# Shaping a nanobody against an aminotransferase target

The target is a protein listed as adenosylmethionine-8-amino-7-oxononanoate aminotransferase, and the chain used here may be only one domain of it. Its site spans short helices and neighboring loops.

Target sequence: MGKSCVVSQIDETDRRLIAAIQKAGRATNAELGAMAGVSPSSCHRRIARLEAIGVIQGYAGVIDRRAVGLAATVFVEITLSTQADDVLDAFEREVARIPEVLECHLMAGTADFLLKVVAADTDDFARIHRANLARLPGVAQMQSSFALRSVRESLAVPL

Starting binder, a 125-residue nanobody: QVQLVESGGGSVQAGGSLRLSCAASGNLSGLFLMGWFRQGPGKEREGVASIDTDNGDAYYTDSVKGRFTISQDNAKNTIYLQMNSLKPEDTAMYFCAGYFDTEDAESYRDIDKYWGRGTQVTVSS

Predicted complex (target, then binder):
């Protein structure tokens, strides 16, 4: 059967399984199956397929950053001196090496990249900024904004 | 024991075509999904295409849709990846994977999968 339905590779049962996993990451096949209305075997096979096609990217523990001493969240807007492909590639490779950078997005608009950086406090961020961020290739401007409080951070996607 | 053997890799110029094969052998009881992954220089391994070996449903990552076609020959326990309109970005080691239904698995994260050794595909501009 030659299917061309590439965007909609997941069905309603798959959507229920994904939603259940996001709520109950330690559930068994039997528990997830009951939540999604399928047998444990069907649940297991569907989840394997969802991993194989990249819908499920992995599994991780969700950690309270304050409890591990990373109380500061800083958003950094970066403007590069040029948008030449080789400069973009070099910047992207180097930013990926910085463990304190949790997110890095290529932006449409005035800033080229938006980073989400975690640090213990403002002194720690200053160290990260000097040692790593200021050394990124092609940086012309950086603007840092400290988050005063996290109001909502969700790992779950709406389904 | 399960063995997956890839073949068909090689070098080709951009715009060209290659066809990869992956033959599965050994104890294939429980096999329900086979697929292709690739790993480019300095990159993590990523999925390319997969096929449900029971019903033939095929799945593709966005970057290869319309260019690559996965198919199977159940009589030979073999899957194929027809790669057309190849680009330099498709250069990678291509790995075959097989997924097996484990009737005793309690956790949904316990998925039995096996990998081939890989076959190199190089696309020059």
């Amino acid at each position: 059967m030659g299917k061309s339905c590439v965007v909609s590779q997941i069905d309603e049962t798959d959507r229920r399984l994904i939603a259940a996993i996001q709520k109950a990451g330690r559930a068994t096949n039997a528990e997830l199956g009951a939540m999604a209305g399928v047998s444990p075997s069907s649940c297991h096979r569907r989840i394997a397929r969802l991993e194989a096609i990249g819908v499920i990217q992995g599994y991780a523990g969700v950690i309270d950053r304050r409890a591990v001493g990373l109380a500061a969240t800083v958003f950094v807007e970066i403007t590069l001196s040029t948008q030449a492909d080789d400069v973009l590639d070099a910047f992207e490779r180097e930013v990926a090496r910085i463990p304190e950078v949790l997110e890095c997005h290529l932006m449409a608009g005035t800033a080229d990249f938006l980073l989400k950086v975690v640090a213990a406090d403002t002194d720690d961020f200053a160290r990260i900024h000097r040692a790593n961020l200021a050394r990124l290739p092609g940086v012309a401007q950086m603007q840092s904004s400290f988050a005063l409080r996290s109001v909502r951070e969700s790992l779950a996607v709406p389904l | 024991q399960v063995q997956l053997v890839e073949s068909g890799g090689g070098s080709v110029q951009a715009g060209g075509s290659l066809r990869l094969s992956c033959a599965a052998s050994g104890n294939l009881s429980g096999l329900f999904l086979m697929g292709w992954f690739r790993q480019g220089p300095g990159k993590e391994r990523e999925g390319v295409a997969s096929i449900d070996t029971d019903n033939g449903d095929a799945y593709y990552t966005d970057s290869v849709k319309g260019r690559f076609t996965i198919s199977q020959d159940n009589a030979k326990n073999t899957i194929y990846l027809q790669m057309n309109s190849l680009k330099p970005e498709d250069t990678a080691m291509y790995f075959c994977a097989g997924y097996f239904d484990t009737e005793d698995a309690e956790s949904y994260r316990d998925i039995d999968k096996y990998w081939g050794r890989g076959t190199q595909v190089t696309v020059s501009s």

Numbering runs sequentially along each chain, not by an antibody scheme. All structures here are computed, and every outcome is a prediction drawn from them, not a measurement. Each design modifies the current lead, initially the starting binder, and is compared with it. Replacements are always in the binder.

## CDR1, CDR2 and the target's helical face

F32E, D52N, G56P and E106A together likely disfavor complex formation. In the current lead, binder F32 rests against target R45 and A48, E106 grazes target T28 and N29, and the other two make no lasting contact. The variant has no reliable pose. Burying a charge where a ring sat may be costly, but F32E is not tested alone.

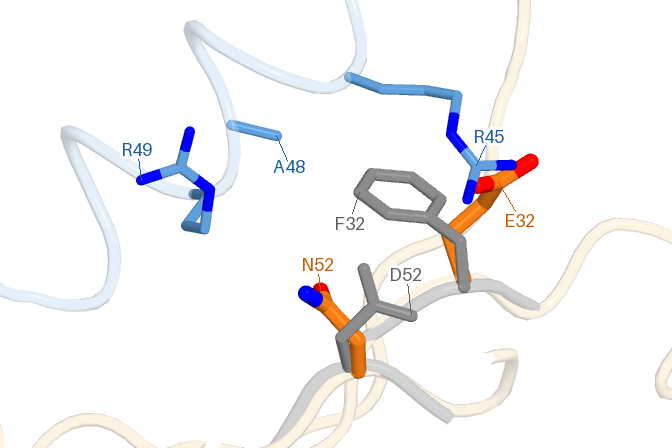
F32E and D52N overlaid on the earlier pose near target R45, A48 and R49, with old side chains gray, new ones orange and target residues blue. Here and below, any dashes link polar atoms that lie close in one sampled model; the description keeps to bonds found in a majority of the models.

With L33I and D110T, the binder is predicted to bind more weakly. Binder L33 lies against target R49, and D110 brushes target H44. Isoleucine branches closer to the backbone than leucine and may fit less well, though the variant gives no dependable structure to check.

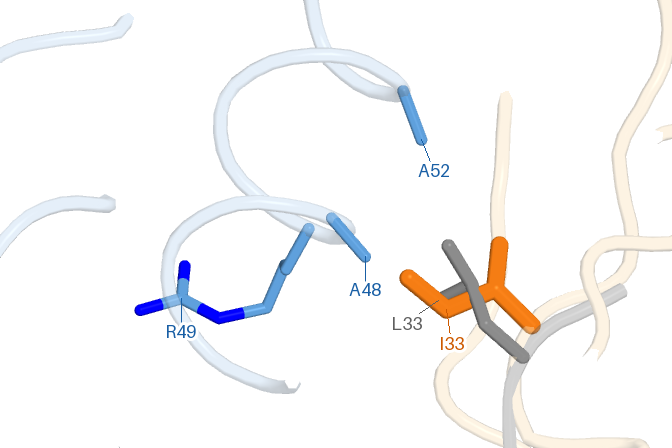
L33I with target A48, R49 and A52.

Y59N with A105I is likely a wash. Binder N59 only skims target Q9, R49 and I53, where the tyrosine packed. I105 trades a hydrogen bond to target N29 for a backbone bond with A30 and contact with P40. Elsewhere, binder V48 and Y99 gain hydrogen bonds to target A52 and E51, respectively. Gains and losses may cancel, and the current lead stays.

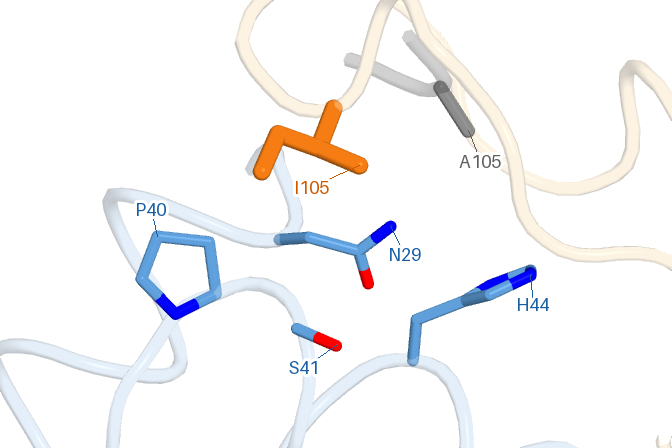
A105I with target N29, P40, S41 and H44.

## CDR3 and the neighboring loops

For the Y99I and D101W variant, predicted affinity declines. Binder Y99 covers target A48 and A52, while D101 sits lightly by H44 and R45. No convincing pose emerges. Small alanines leave room for a flat ring, which isoleucine may not replace well, and tryptophan could crowd the helix.

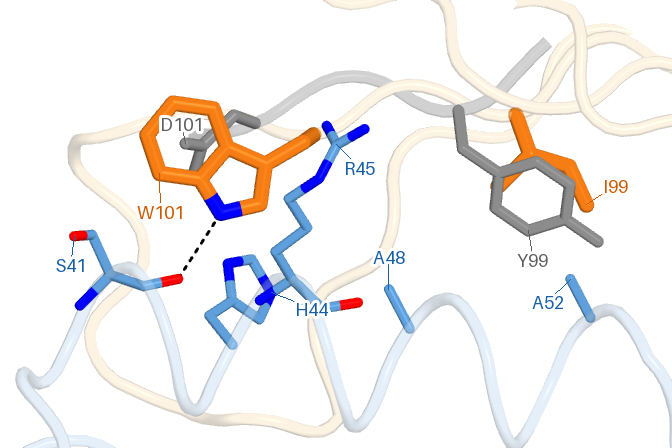
D101W and Y99I with target S41, H44, R45, A48 and A52.

Y99G with Y108F likely works against complex formation. Glycine removes the ring over target A48 and A52, and phenylalanine removes the hydroxyl from binder Y108, which leans on target A27. The pose is uncertain, and either loss could matter.

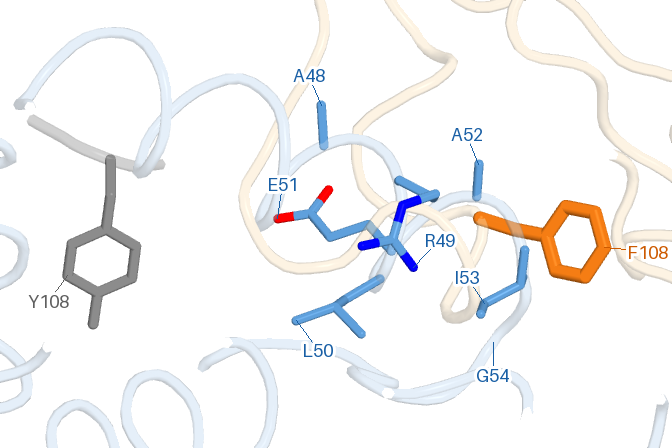
Y108F overlaid on the earlier pose, with target residues A48 through G54.

A design with G30R and E103D is expected to bind about as strongly as the current lead. Neither position holds a steady target contact before or after, which may explain the tolerance. Neither replacement is kept.

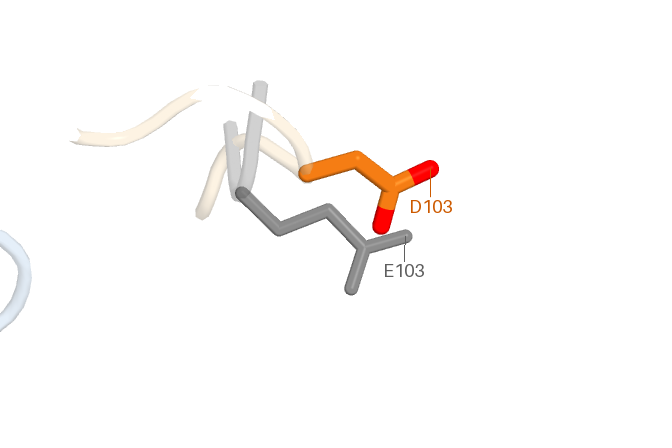
E103D, with no target residue close enough to draw.

D57N with D101F is likely a setback. Binder D57 has no persistent contact, and D101 lies near target H44 and R45. The variant cannot be placed with confidence. Both replacements remove negative charge, which may suit this arginine-rich helix poorly.

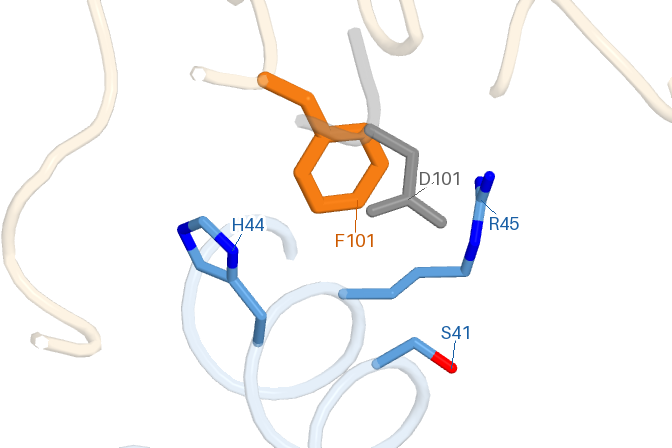
D101F with target S41, H44 and R45.

## The CDR2 edge and the CDR3 contacts

For Y59G with D104S, predicted affinity improves greatly, and this becomes the current lead. Binder G59 only brushes target Q9 and I53, and position 104 has no steady contact before or after. The backbone of binder V48 now bonds with that of target A52, and binder Y99 hydrogen-bonds to target E51.

Removing the tyrosine may let the framework settle closer. However, the Y59N design makes the same bonds without an overall gain, so they do not fully explain the result, and D104S may contribute.

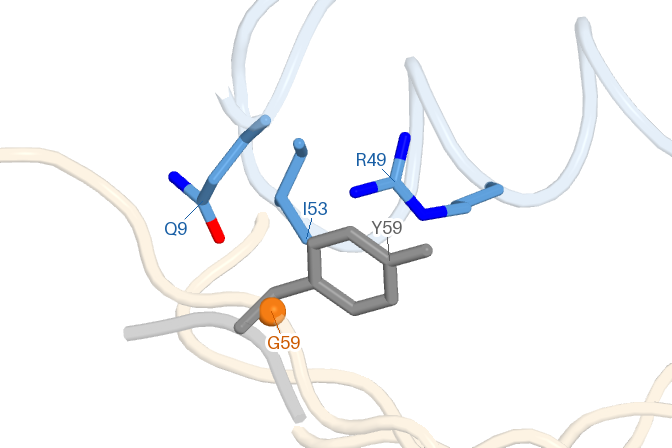
Y59G with target Q9, R49 and I53.

F32G, G59A, F100Y and A105G together likely disfavor the complex strongly. In the current lead, binder F32 spreads across target H44, R45 and A48, and the F100 backbone bonds to H44. G59 and A105 touch only lightly. No trustworthy pose remains. Losing the F32 ring is a plausible cause, as is extra flexibility from the glycines.

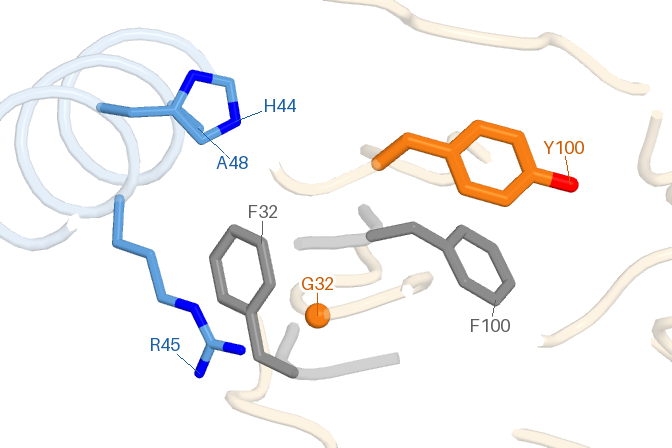
F32G and F100Y with target H44, R45 and A48.

The design with G59Y, Y99F, R109K and D112P is predicted to bind far more weakly. The restored binder tyrosine again presses on target Q9, R49 and I53, while binder V48 loses its bond to target A52. F99 covers target A48 and A52 but lacks the hydroxyl that reached E51. K109 keeps contact with the target's own Y59 and bonds to its G25 backbone, and P112 grazes target H44. The added contacts apparently do not repay the lost hydrogen bonds.

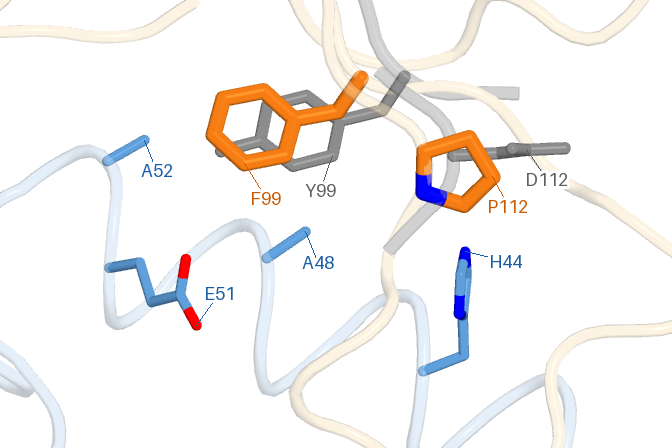
Y99F and D112P with target H44, A48, E51 and A52.

D101L with E106D is likely a step backward. In the current lead, binder D101 forms a salt bridge with target R45, which leucine cannot make. Binder D52 picks up a bridge to R45, seemingly without making up the difference. D106 retains the backbone bond with target N29, so position 101 is the likelier cause.

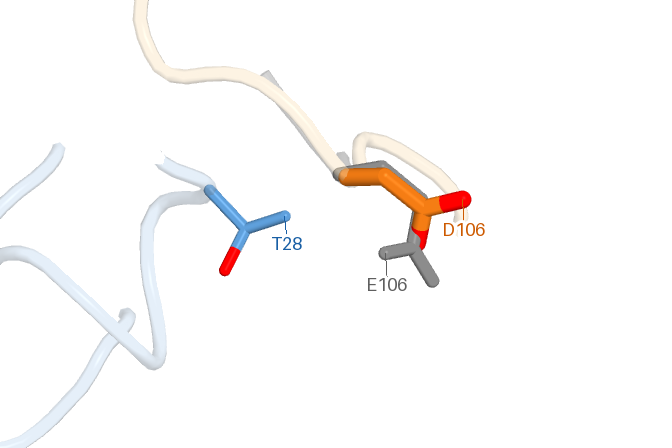
E106D with target T28.

For S50L with Y108W, computed affinity falls sharply. Binder S50 sits against target A52. Y108 now nestles among target I21, G25, L32, I47 and Y59, and bonds to the G25 backbone. Both replacements add bulk in close quarters, which may be why no clear pose is found.

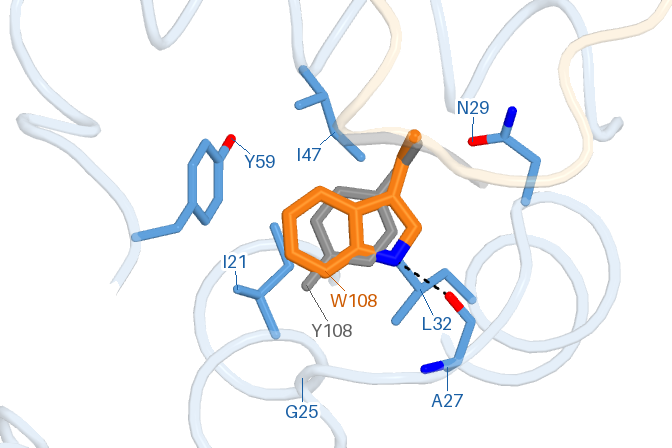
Y108W with target I21, G25, A27, N29, L32, I47 and Y59.

## The later stretch of CDR3

T53V with D112N likely favors complex formation, and both are carried forward. Binder position 53 stays out of steady contact, and N112 gains only a glancing touch on target H44. Elsewhere, binder T102 settles on H44, I111 moves from H44 to target E51, and Y108 swaps its bond to target G25 for a backbone bond with A27. The benefit may be indirect, through a reseated CDR3.

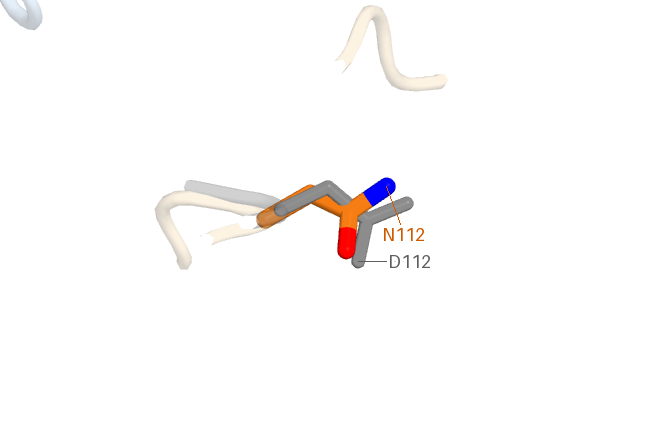
D112N, with no target residue within drawing range.

With A105P and N112P, the binder is expected to bind much more weakly. P105 skims target N29, A30 and P40 instead of T28, and P112 leaves H44. The pose shifts: binder E106 loses its backbone bond with target N29, and Y108 loses its packing on I21 and G25. Proline restricts the backbone, so either replacement may bend the loop out of register.

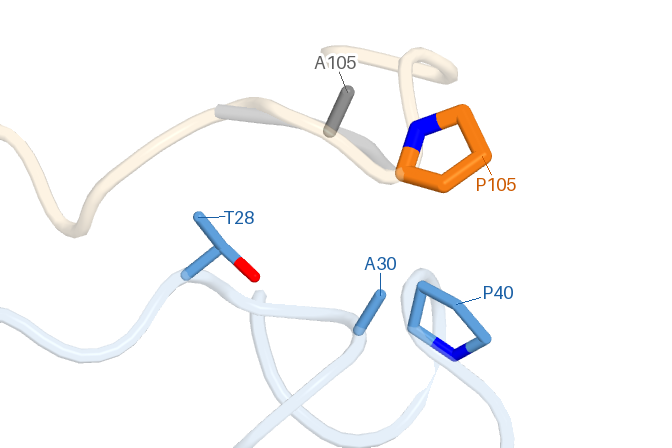
A105P with target T28, A30 and P40.

A105D, E106R, S107P and I111A together are likely an improvement, and form the new current lead. Binder R106 keeps the backbone bonds to target N29 despite the charge reversal. D105 stays lightly against target T28, and P107 against A27 through N29. A111 gives up packing on target I47 and E51, and binder Y108 also leaves I47. These contacts do not explain the gain, though proline here might stiffen a useful loop shape.

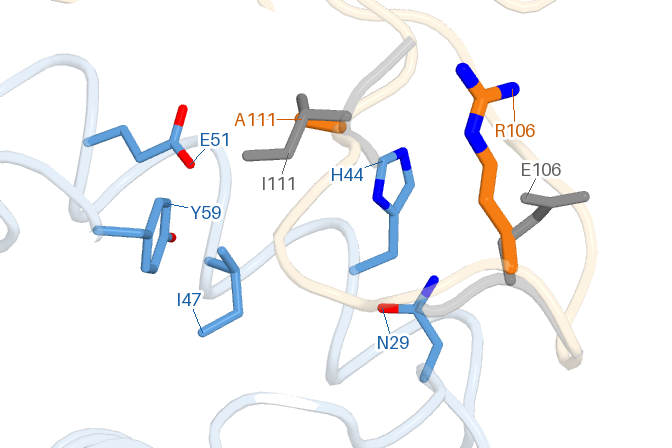
E106R and I111A with target N29, H44, I47, E51 and Y59.

For the G59K, R106K, R109G and A111Y variant, predicted affinity drops steeply. K106 preserves the bonds to target N29, but G109 loses the arginine's bond to target G25 and its packing on G25 and Y59. Binder K59 presses on target Q9 and I53, and Y111 on H44. Meanwhile, binder A49 and Y99 lose their bonds to target A52 and E51. Added bulk may push the binder off the helix.

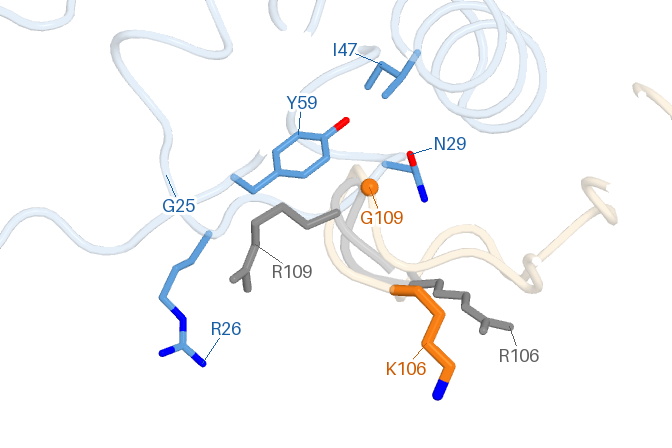
R106K and R109G with target G25, R26, N29, I47 and Y59.

## The whole interface

The best design carries T53V, Y59G, D104S, A105D, E106R, S107P, I111A and D112N. It is predicted to bind far better than the start, with a confidently modelled interface.

Final sequence: QVQLVESGGGSVQAGGSLRLSCAASGNLSGLFLMGWFRQGPGKEREGVASIDVDNGDAGYTDSVKGRFTISQDNAKNTIYLQMNSLKPEDTAMYFCAGYFDTESDRPYRDANKYWGRGTQVTVSS

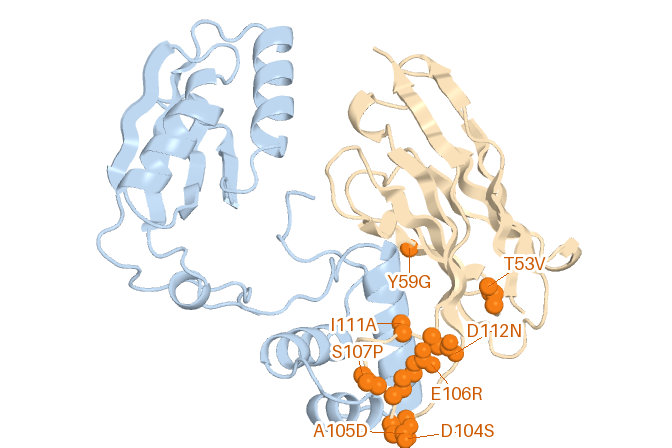
The final complex, with the target pale blue, the binder pale orange and side chains that differ from the start as orange spheres.

Because the replacements come in groups, preferences at single positions remain inferences. Along the target's H44 to A52 helix, the predictions favor hydrophobic packing from binder F32, L33 and F37, a tyrosine at 99 whose hydroxyl reaches target E51, and complementary charges: binder D101 for target R45, and K113 for E51. Glycine at binder 59 accompanies a close fit, with the V48 and A49 backbones bonded to target A52.

On the other side of the site, they favor binder Y108 tucked among target I21, G25, A27, L32 and Y59, with R109 reaching the G25 backbone. Binder S104 and R106 meet target N29 and A30 through backbone bonds, so loop shape seems more important there than side-chain identity.

The predictions argue against removing the rings at binder 32 and 99, making 101 hydrophobic, or adding bulk at 50, 59, 108 and 111. Proline is accommodated at 107, but the designs carrying it at 105 or 112 are predicted to bind far more weakly.